# Side-chain swaps in a minibinder against Competence protein J

The target was Competence protein J (ComJ) from Hyphomicrobiales.

Target sequence: MTVLHTTELEIFADYFQFYLQDEAVDEDWGTFWTDETVERMLAVGDCSVGIATARNMNVPVVLSVHDEAPEADFGEWELVNECSFRVRSGQMMLIGCTEGAPQERARFSLAPGSYRLRVSYVGLDDLSDDGLEGDDFYRLQIWPGPFGETRTLKERAGAAG

Starting binder sequence: MEEKVERVLESIVNESLSREERARELSRAIFKLTSEELKEVARRALERLRERIEAGEDVERYLLHYAAAAIGFLQALPIIERRERR

The two are predicted to dock like this:
């Protein structure tokens, strides 16, 4: 397994959400979120993926692109989801829902095709009373692979609360 | 309750706030709400969006904030519910 690209950045997760998507595709994110996807903290379209966050602030994100599925190393993470998305234009971005354009460092290229995404979450319960301070952190791992179903690989402890 | 709910709704579309200022103010406000109050804010945000669309108004960026806010408040709801059980 080889890491082809990696970046660490902060994403302004306005309204507790940010998106991974193909820049050329316009999907209606409003239809992605249901009771199930809100609880799962992941909402999947065809060419985009919505990620719920614990804070509606700048949150730390690490993104990496791999040539094959990375090791299943879930021990330090609180929630782990895996899903698919498609790349059509090859120009990808991470973007908050109220941003007009992504940060330049939030752009990256992928060859068109089908990809798997693994999203790992930690620090989800370590928030100040007003929700502004916290240690929540989000890891996104991407690799080429057949389009497949969304799965939760590790559930939060006490999933209802 | 009524005053807290309305203040949140007014903050969503407050043009004098930057995105960051609004996010901070909203976080402070919603984490003081009960889960029932937060559900009411989300419901009213969607109702206001629907009313403006039905009135034939162009959907402006700040009107789209009502939709994004309703989604975001639902994502905060489990956190508030957990705190209420403590």

All structures, and all judgments of whether binding rose, fell or held, were computed rather than measured.

## Arg28→Tyr + Leu74→Met + Gln75→Arg + Arg82→Leu

Predicted binding after these four swaps was far weaker. In the starting design, binder Arg28 had rested on target Leu132, Gln75 on target Phe16, Val38 and Ala52, and Arg82 had formed a salt bridge with target Asp125. The candidate could not be placed reliably on ComJ, so the cause stayed unclear. The starting design remained the template, the best design so far and the basis for the next candidate.

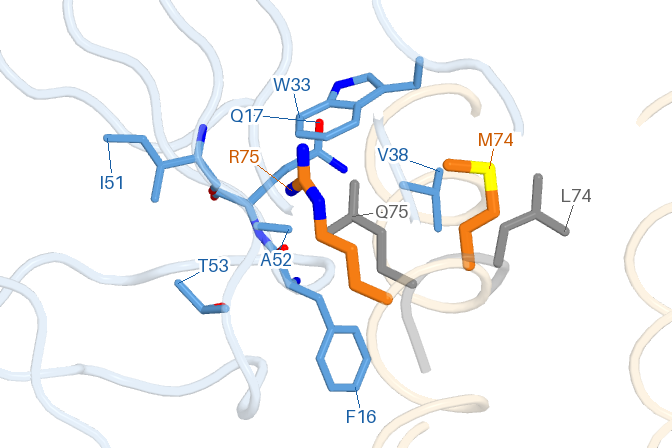
Gln75→Arg and Leu74→Met overlaid on the template's pose near target Phe16, Val38 and Ala52, with old side chains gray, new ones orange and target residues blue. These views use one predicted model apiece and draw its polar contacts as dashes; the discussion ignores those that don't recur across predictions.

## Arg82→Gln + Arg83→Leu

For this binder, Arg82→Gln + Arg83→Leu hindered predicted binding. Binder Gln82 only grazed target Asp125, and Leu83 lost the hydrogen bonds to the target backbone at Ser128 and Asp129. This acidic loop probably suited long, positively charged hydrogen-bond donors, and the template kept both arginines.

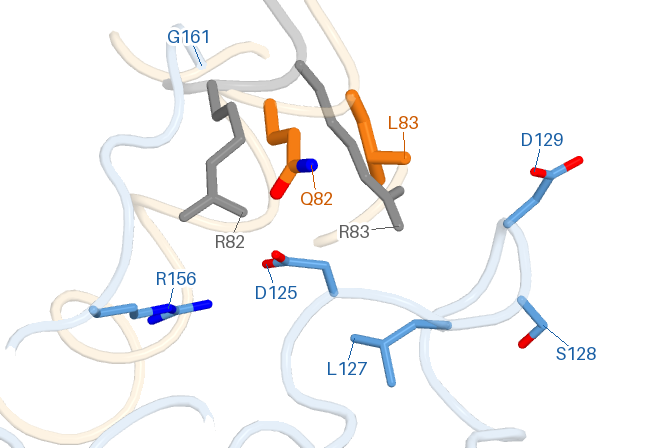
Arg82→Gln and Arg83→Leu beside target Asp125, Ser128 and Asp129.

## Ala23→Asn + Arg28→Lys + Gly72→Ala + Gln75→Arg

Together, these swaps pushed predicted binding sharply downward, leaving no dependable model of the complex. In the template, which was retained, Ala23 sat against target Phe12 and Asn56, while Gly72 skimmed target Tyr15, Phe16 and Gln17. Enlarging such small residues may have crowded the interface, though no single swap could be blamed.

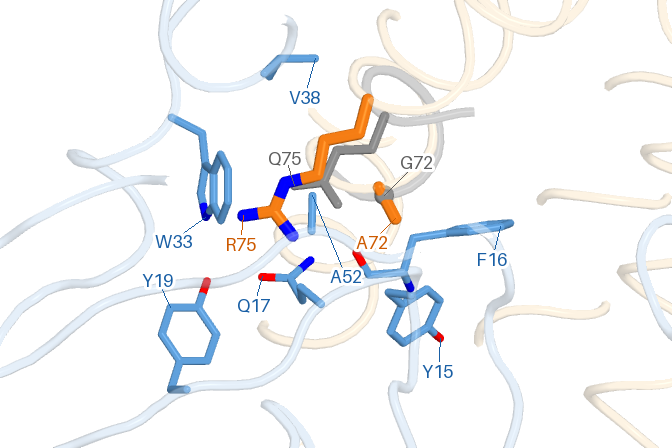
Gln75→Arg and Gly72→Ala overlaid on the template's pose near target Tyr15, Phe16 and Gln17.

## Arg22→Lys + Ala68→Gln

Computed affinity for the target improved after Arg22→Lys + Ala68→Gln. Binder Gln68 stayed against target Tyr15 and reached Cys97, giving up a backbone hydrogen bond to target Gln17, while binder Lys22 made no lasting contact. Elsewhere, binder Arg19 gained a hydrogen bond to target Thr98. Glutamine's longer reach may have helped, but its effect was not isolated. This candidate became the template.

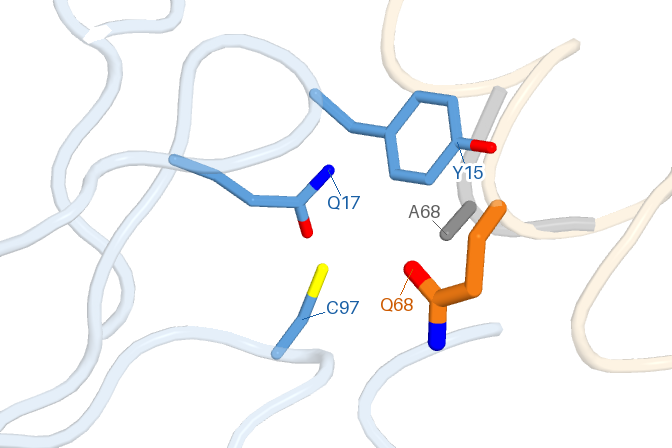
Ala68→Gln among target Tyr15, Gln17 and Cys97.

## Ala23→Leu + Leu74→Trp

With Ala23→Leu + Leu74→Trp installed, the binder was predicted to be far inferior, and the template stood. Both swaps added bulk, one beside target Phe12 and Asn56 and the other near target Val38. A steric clash was plausible, but no trustworthy bound arrangement emerged to show one.

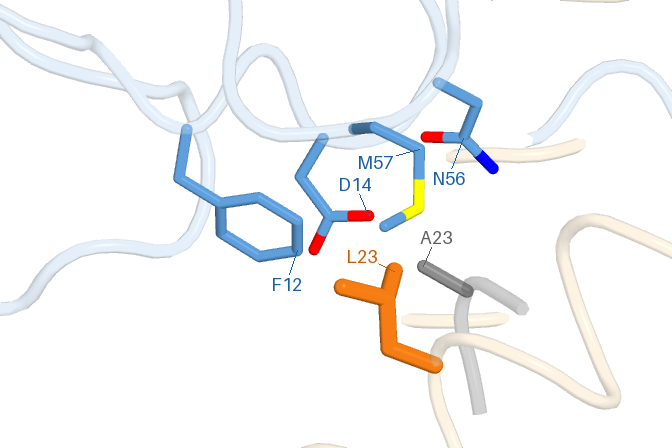
Ala23→Leu near target Phe12, Asp14, Asn56 and Met57.

## Ile30→Leu + Ala67→Lys

Modelled binding after Ile30→Leu + Ala67→Lys was far stronger, and both swaps entered the template. The local contacts did not explain it: binder Leu30 touched target Phe16 less than isoleucine had, and Lys67 had no consistent partner in this model. Farther away, binder Arg83 gained a salt bridge to target Asp129, and Arg86 a hydrogen bond to the backbone of target Asp125.

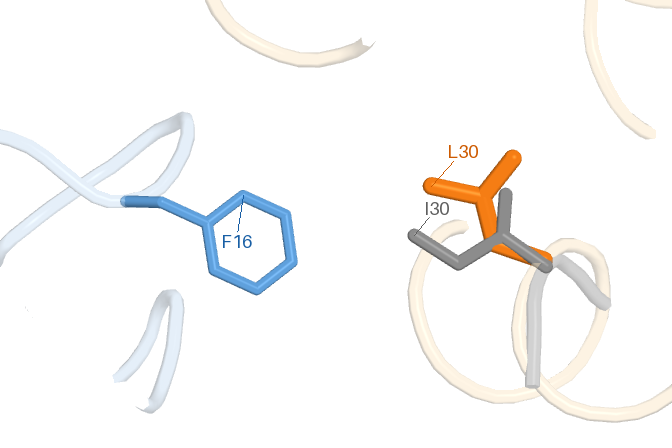
Ile30→Leu next to target Phe16.

## Gln68→Ala + Gln75→Arg

For this binder, Gln68→Ala + Gln75→Arg was predicted to be binding-neutral. Binder Ala68 traded contact with target Cys97 for the backbone hydrogen bond to target Gln17. Arg75 stretched across target Phe16, Met41 and Ala52 to bond with the Thr53 backbone, but brought its charge near target Arg156. Gains and losses may have cancelled, and the template was unchanged.

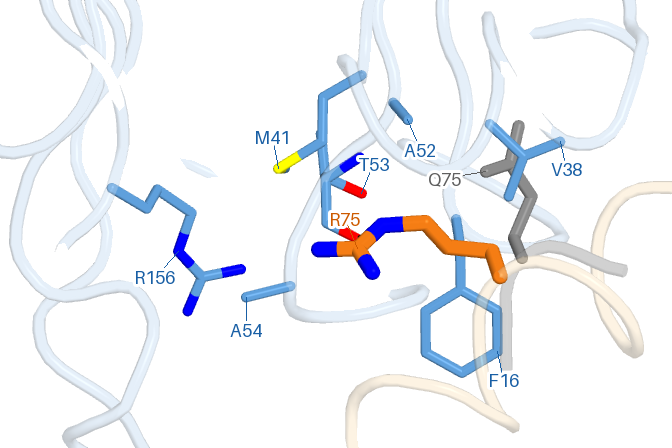
Gln75→Arg among target Phe16, Met41, Thr53 and Arg156.

## Lys32→Ala + Gln68→Ala + Gln75→Arg + Pro78→Arg

Overall, these four swaps pushed predicted binding upward, and all were carried into the template. Only Lys32→Ala + Pro78→Arg distinguished this candidate from the previous one. Binder position 32 had no stable target contact either way, whereas Arg78 replaced proline's contact with target Val38 by salt bridges to target Asp35 and Glu39. Charge pairing with this acidic helix was the likelier source of the gain.

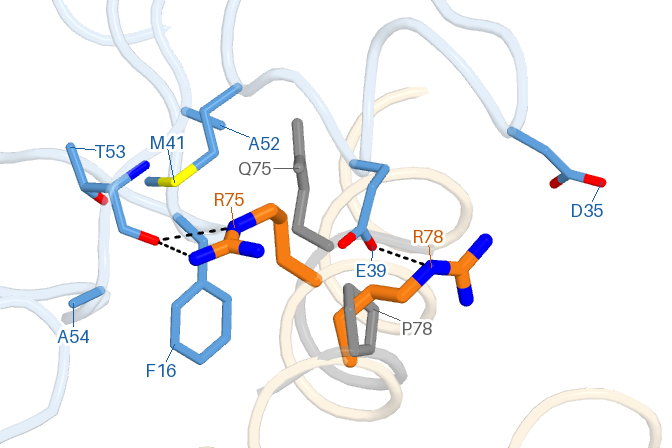
Gln75→Arg and Pro78→Arg with target Phe16, Asp35, Glu39 and Met41.

## Phe31→Gln + Tyr62→Phe

Expected affinity after Phe31→Gln + Tyr62→Phe was essentially unchanged, so the template stayed. Binder Gln31 lost the aromatic contact with target Phe16 but still lay against Asp130 and Gly131, and binder position 62 remained off the interface. The ring at position 31 therefore seemed dispensable.

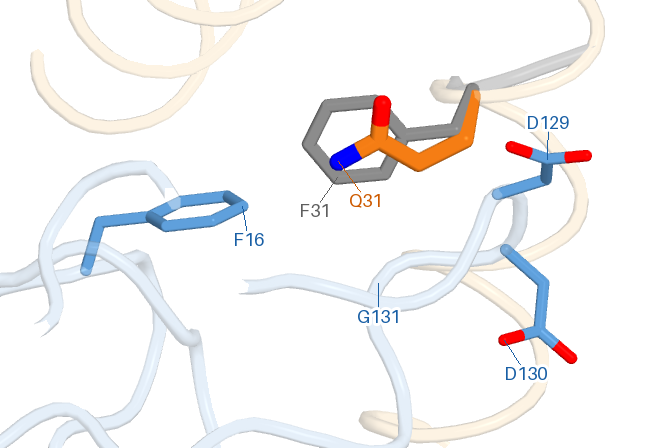
Phe31→Gln beside target Phe16, Asp130 and Gly131.

## Leu74→Met + Arg75→Ser

With Leu74→Met + Arg75→Ser installed, the binder was modelled as roughly equivalent, and neither swap was kept. Binder Ser75 retained only the contact with target Phe16, while Met74 spread from target Val38 onto Thr34 and Asp35. That extra packing, or relief from repulsion by target Arg156, may have offset the loss of arginine's reach.

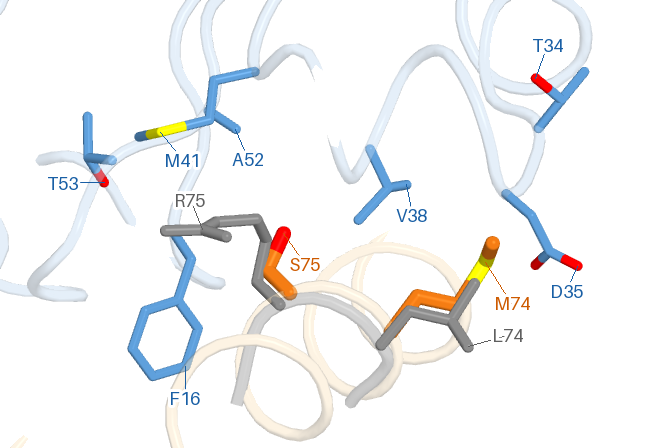
Arg75→Ser and Leu74→Met near target Phe16, Thr34, Asp35 and Val38.

## Leu30→Ile + Leu74→Arg + Arg75→Gln + Arg78→Pro

Predicted binding after this set of swaps was weaker, and the template held. Binder Arg74 paired with target Asp35, but Pro78 gave up the bridges to target Asp35 and Glu39, and Gln75 no longer reached target Met41 or Thr53. Ile30 again leaned on target Phe16. The new salt bridge apparently could not make up for undoing three adopted swaps.

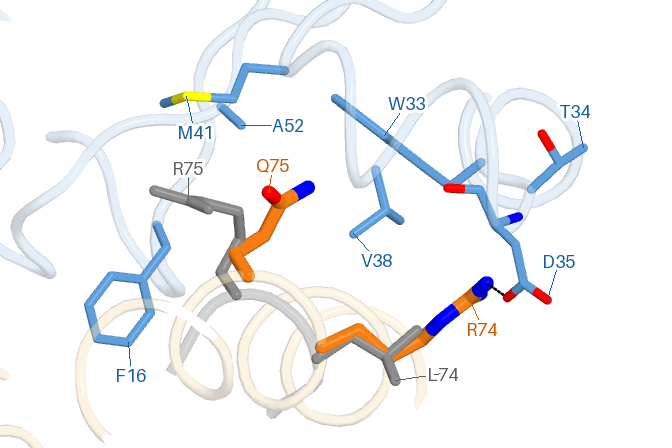
Arg75→Gln and Leu74→Arg near target Phe16, Asp35 and Val38.

## Ser27→Val + His65→Leu + Leu74→Pro + Arg85→His

For this binder, the four swaps had little effect on computed binding and were not adopted. Binder Val27 lost serine's hydrogen bond to the target Asp130 backbone but nestled against target Asn56, Gly131 and Leu132. Leu65 still touched target Tyr15 without histidine's hydrogen bond, so nonpolar contact may have been enough at both sites. Pro74 stayed on target Val38 despite proline's tendency to disrupt helices, and binder position 85 remained unengaged.

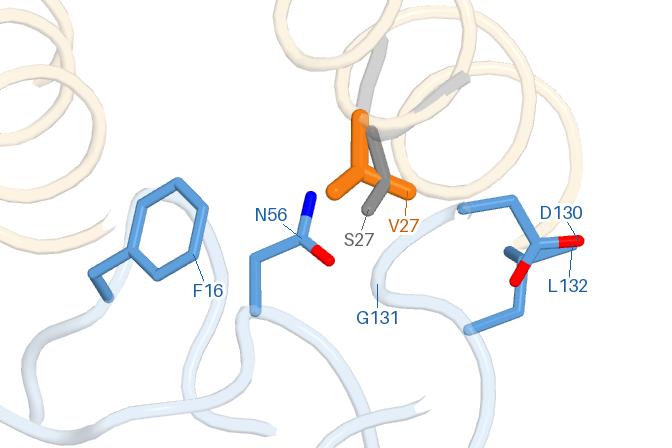
Ser27→Val among target Asn56, Asp130, Gly131 and Leu132.

## Ala23→Ile + Leu26→Phe + Leu74→Ile + Ala76→Asn

On balance, this combination pushed predicted binding downward, leaving the template in place. Binder Ile23 touched target Asp14 and Tyr15 as well as Phe12 and Asn56, and the other swapped positions kept their partners. However, hydrogen bonds from binder positions 23, 27 and 65 to target Asn56, Asp130 and Tyr15, respectively, disappeared. Added bulk may have disturbed the fit, or polar Asn76 may have sat poorly against target Phe16.

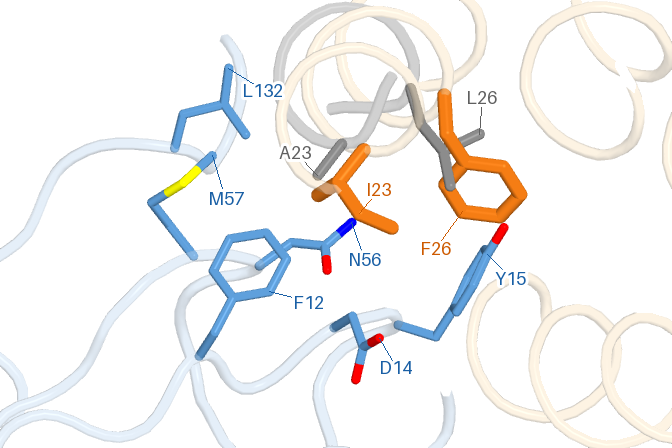
Ala23→Ile and Leu26→Phe beside target Phe12, Asp14, Tyr15 and Asn56.

## Leu30→Tyr + Lys67→Glu

Modelled affinity for the target was reduced after Leu30→Tyr + Lys67→Glu, and both were dropped. In the current template, Lys67 formed a salt bridge with target Asp28 and lay against Trp29 and Gly30. Binder Glu67 instead set a negative charge beside that aspartate, and binder Leu64 and Ile71 lost contact with target Trp29. Repulsion was a reasonable explanation, although binder Tyr30, which found no regular partner, may have contributed.

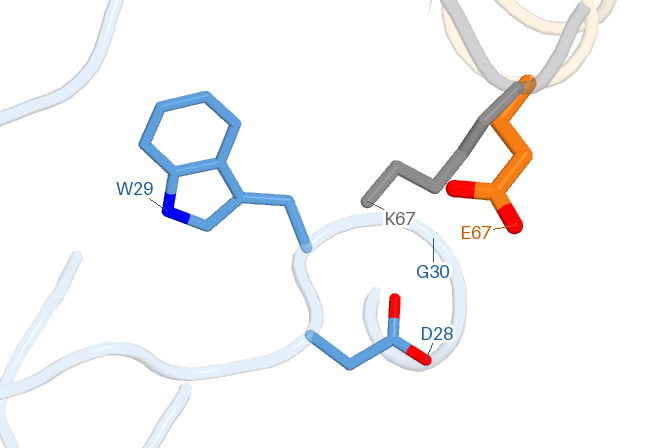
Lys67→Glu near target Asp28, Trp29 and Gly30.

## Arg24→Gln + Leu74→Ser

With Arg24→Gln + Leu74→Ser installed, the candidate was expected to bind about as well as the template and did not replace it. Binder Gln24 kept target Leu132 but let go of Met57, while Ser74 still met target Val38. Neither position appeared to need its larger side chain.

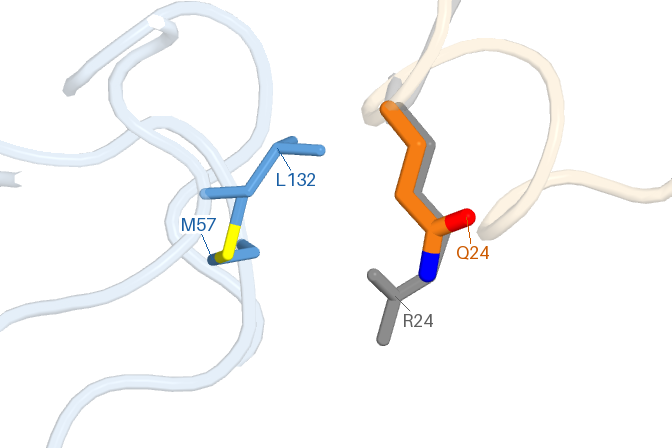
Arg24→Gln beside target Met57 and Leu132.

## Glu20→Arg + Arg86→Gln

Computed binding after Glu20→Arg + Arg86→Gln was about the same, and the template was kept. Binder Arg20 stayed on target Phe12 and added a hydrogen bond to Asn58, while binder Gln86 lost only a faint contact with target Asp125. The tolerated charge reversal suggested that position 20 worked mainly through the nonpolar stem of its side chain.

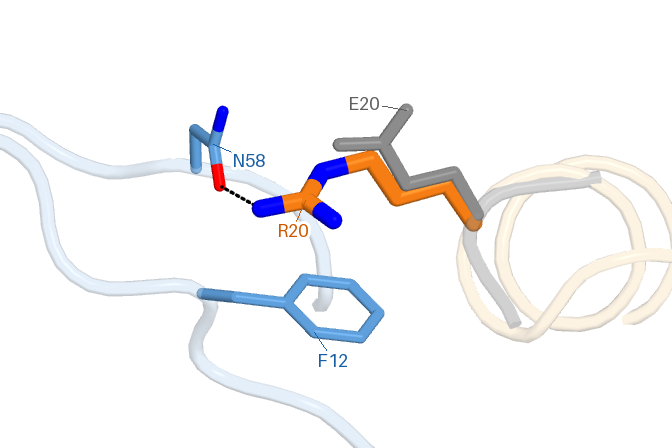
Glu20→Arg with target Phe12 and Asn58.

## Arg19→Leu + Arg78→Asp

For this binder, Arg19→Leu + Arg78→Asp was predicted to be roughly neutral and was not carried forward. Binder Leu19 lay against target Phe12 and Thr98 without arginine's hydrogen bond. Asp78 lost the bridges to target Asp35 and Glu39 but formed one with target Arg156. Position 78 thus seemed able to use either charge, because the target offered a partner for each.

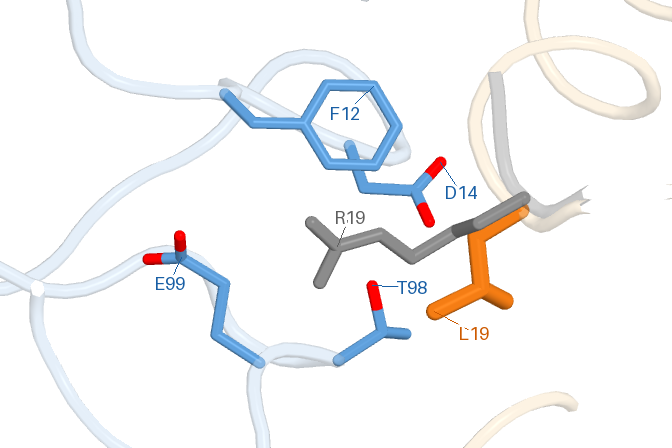
Arg19→Leu near target Phe12, Asp14, Thr98 and Glu99.

## The resulting design and what ComJ wanted

The best design carried Arg22→Lys + Ile30→Leu + Lys32→Ala + Ala67→Lys + Gln75→Arg + Pro78→Arg, with position 68 back at alanine. It was predicted to bind far better than the start, through a confidently modelled interface.

Final binder sequence: MEEKVERVLESIVNESLSREEKARELSRALFALTSEELKEVARRALERLRERIEAGEDVERYLLHYKAAAIGFLRALRIIERRERR

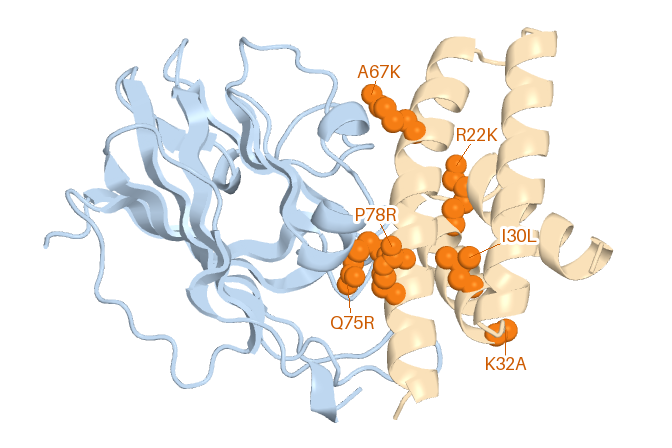
The final complex, with the target pale blue, the binder pale orange and side chains that differ from the start as orange spheres.

The predictions favored two binder helices fitted closely around target Phe12, Tyr15 and Phe16. Small binder residues (Ala23, Ala69, Gly72 and Ala76) lined this aromatic patch, with Leu26 and Ile79 adding hydrophobic cover and Leu64 and Ile71 meeting target Trp29. Either alanine or glutamine served at binder position 68.

Around that center, the predictions favored complementary charges: binder Lys67 by target Asp28, binder Arg82 and Arg83 by target Asp125 and Asp129, and a salt-bridging residue at binder position 78. The largest predicted gain came from Lys67 together with Leu30, so that pair was best kept intact. Binder positions 19, 20, 24, 27, 31, 65, 74 and 75 accepted quite different side chains in at least some combinations.

The changes to avoid, all inferred from candidates with several swaps, were enlarging binder Ala23, placing an acid at position 67, removing both arginines at 82 and 83, and returning position 78 to proline.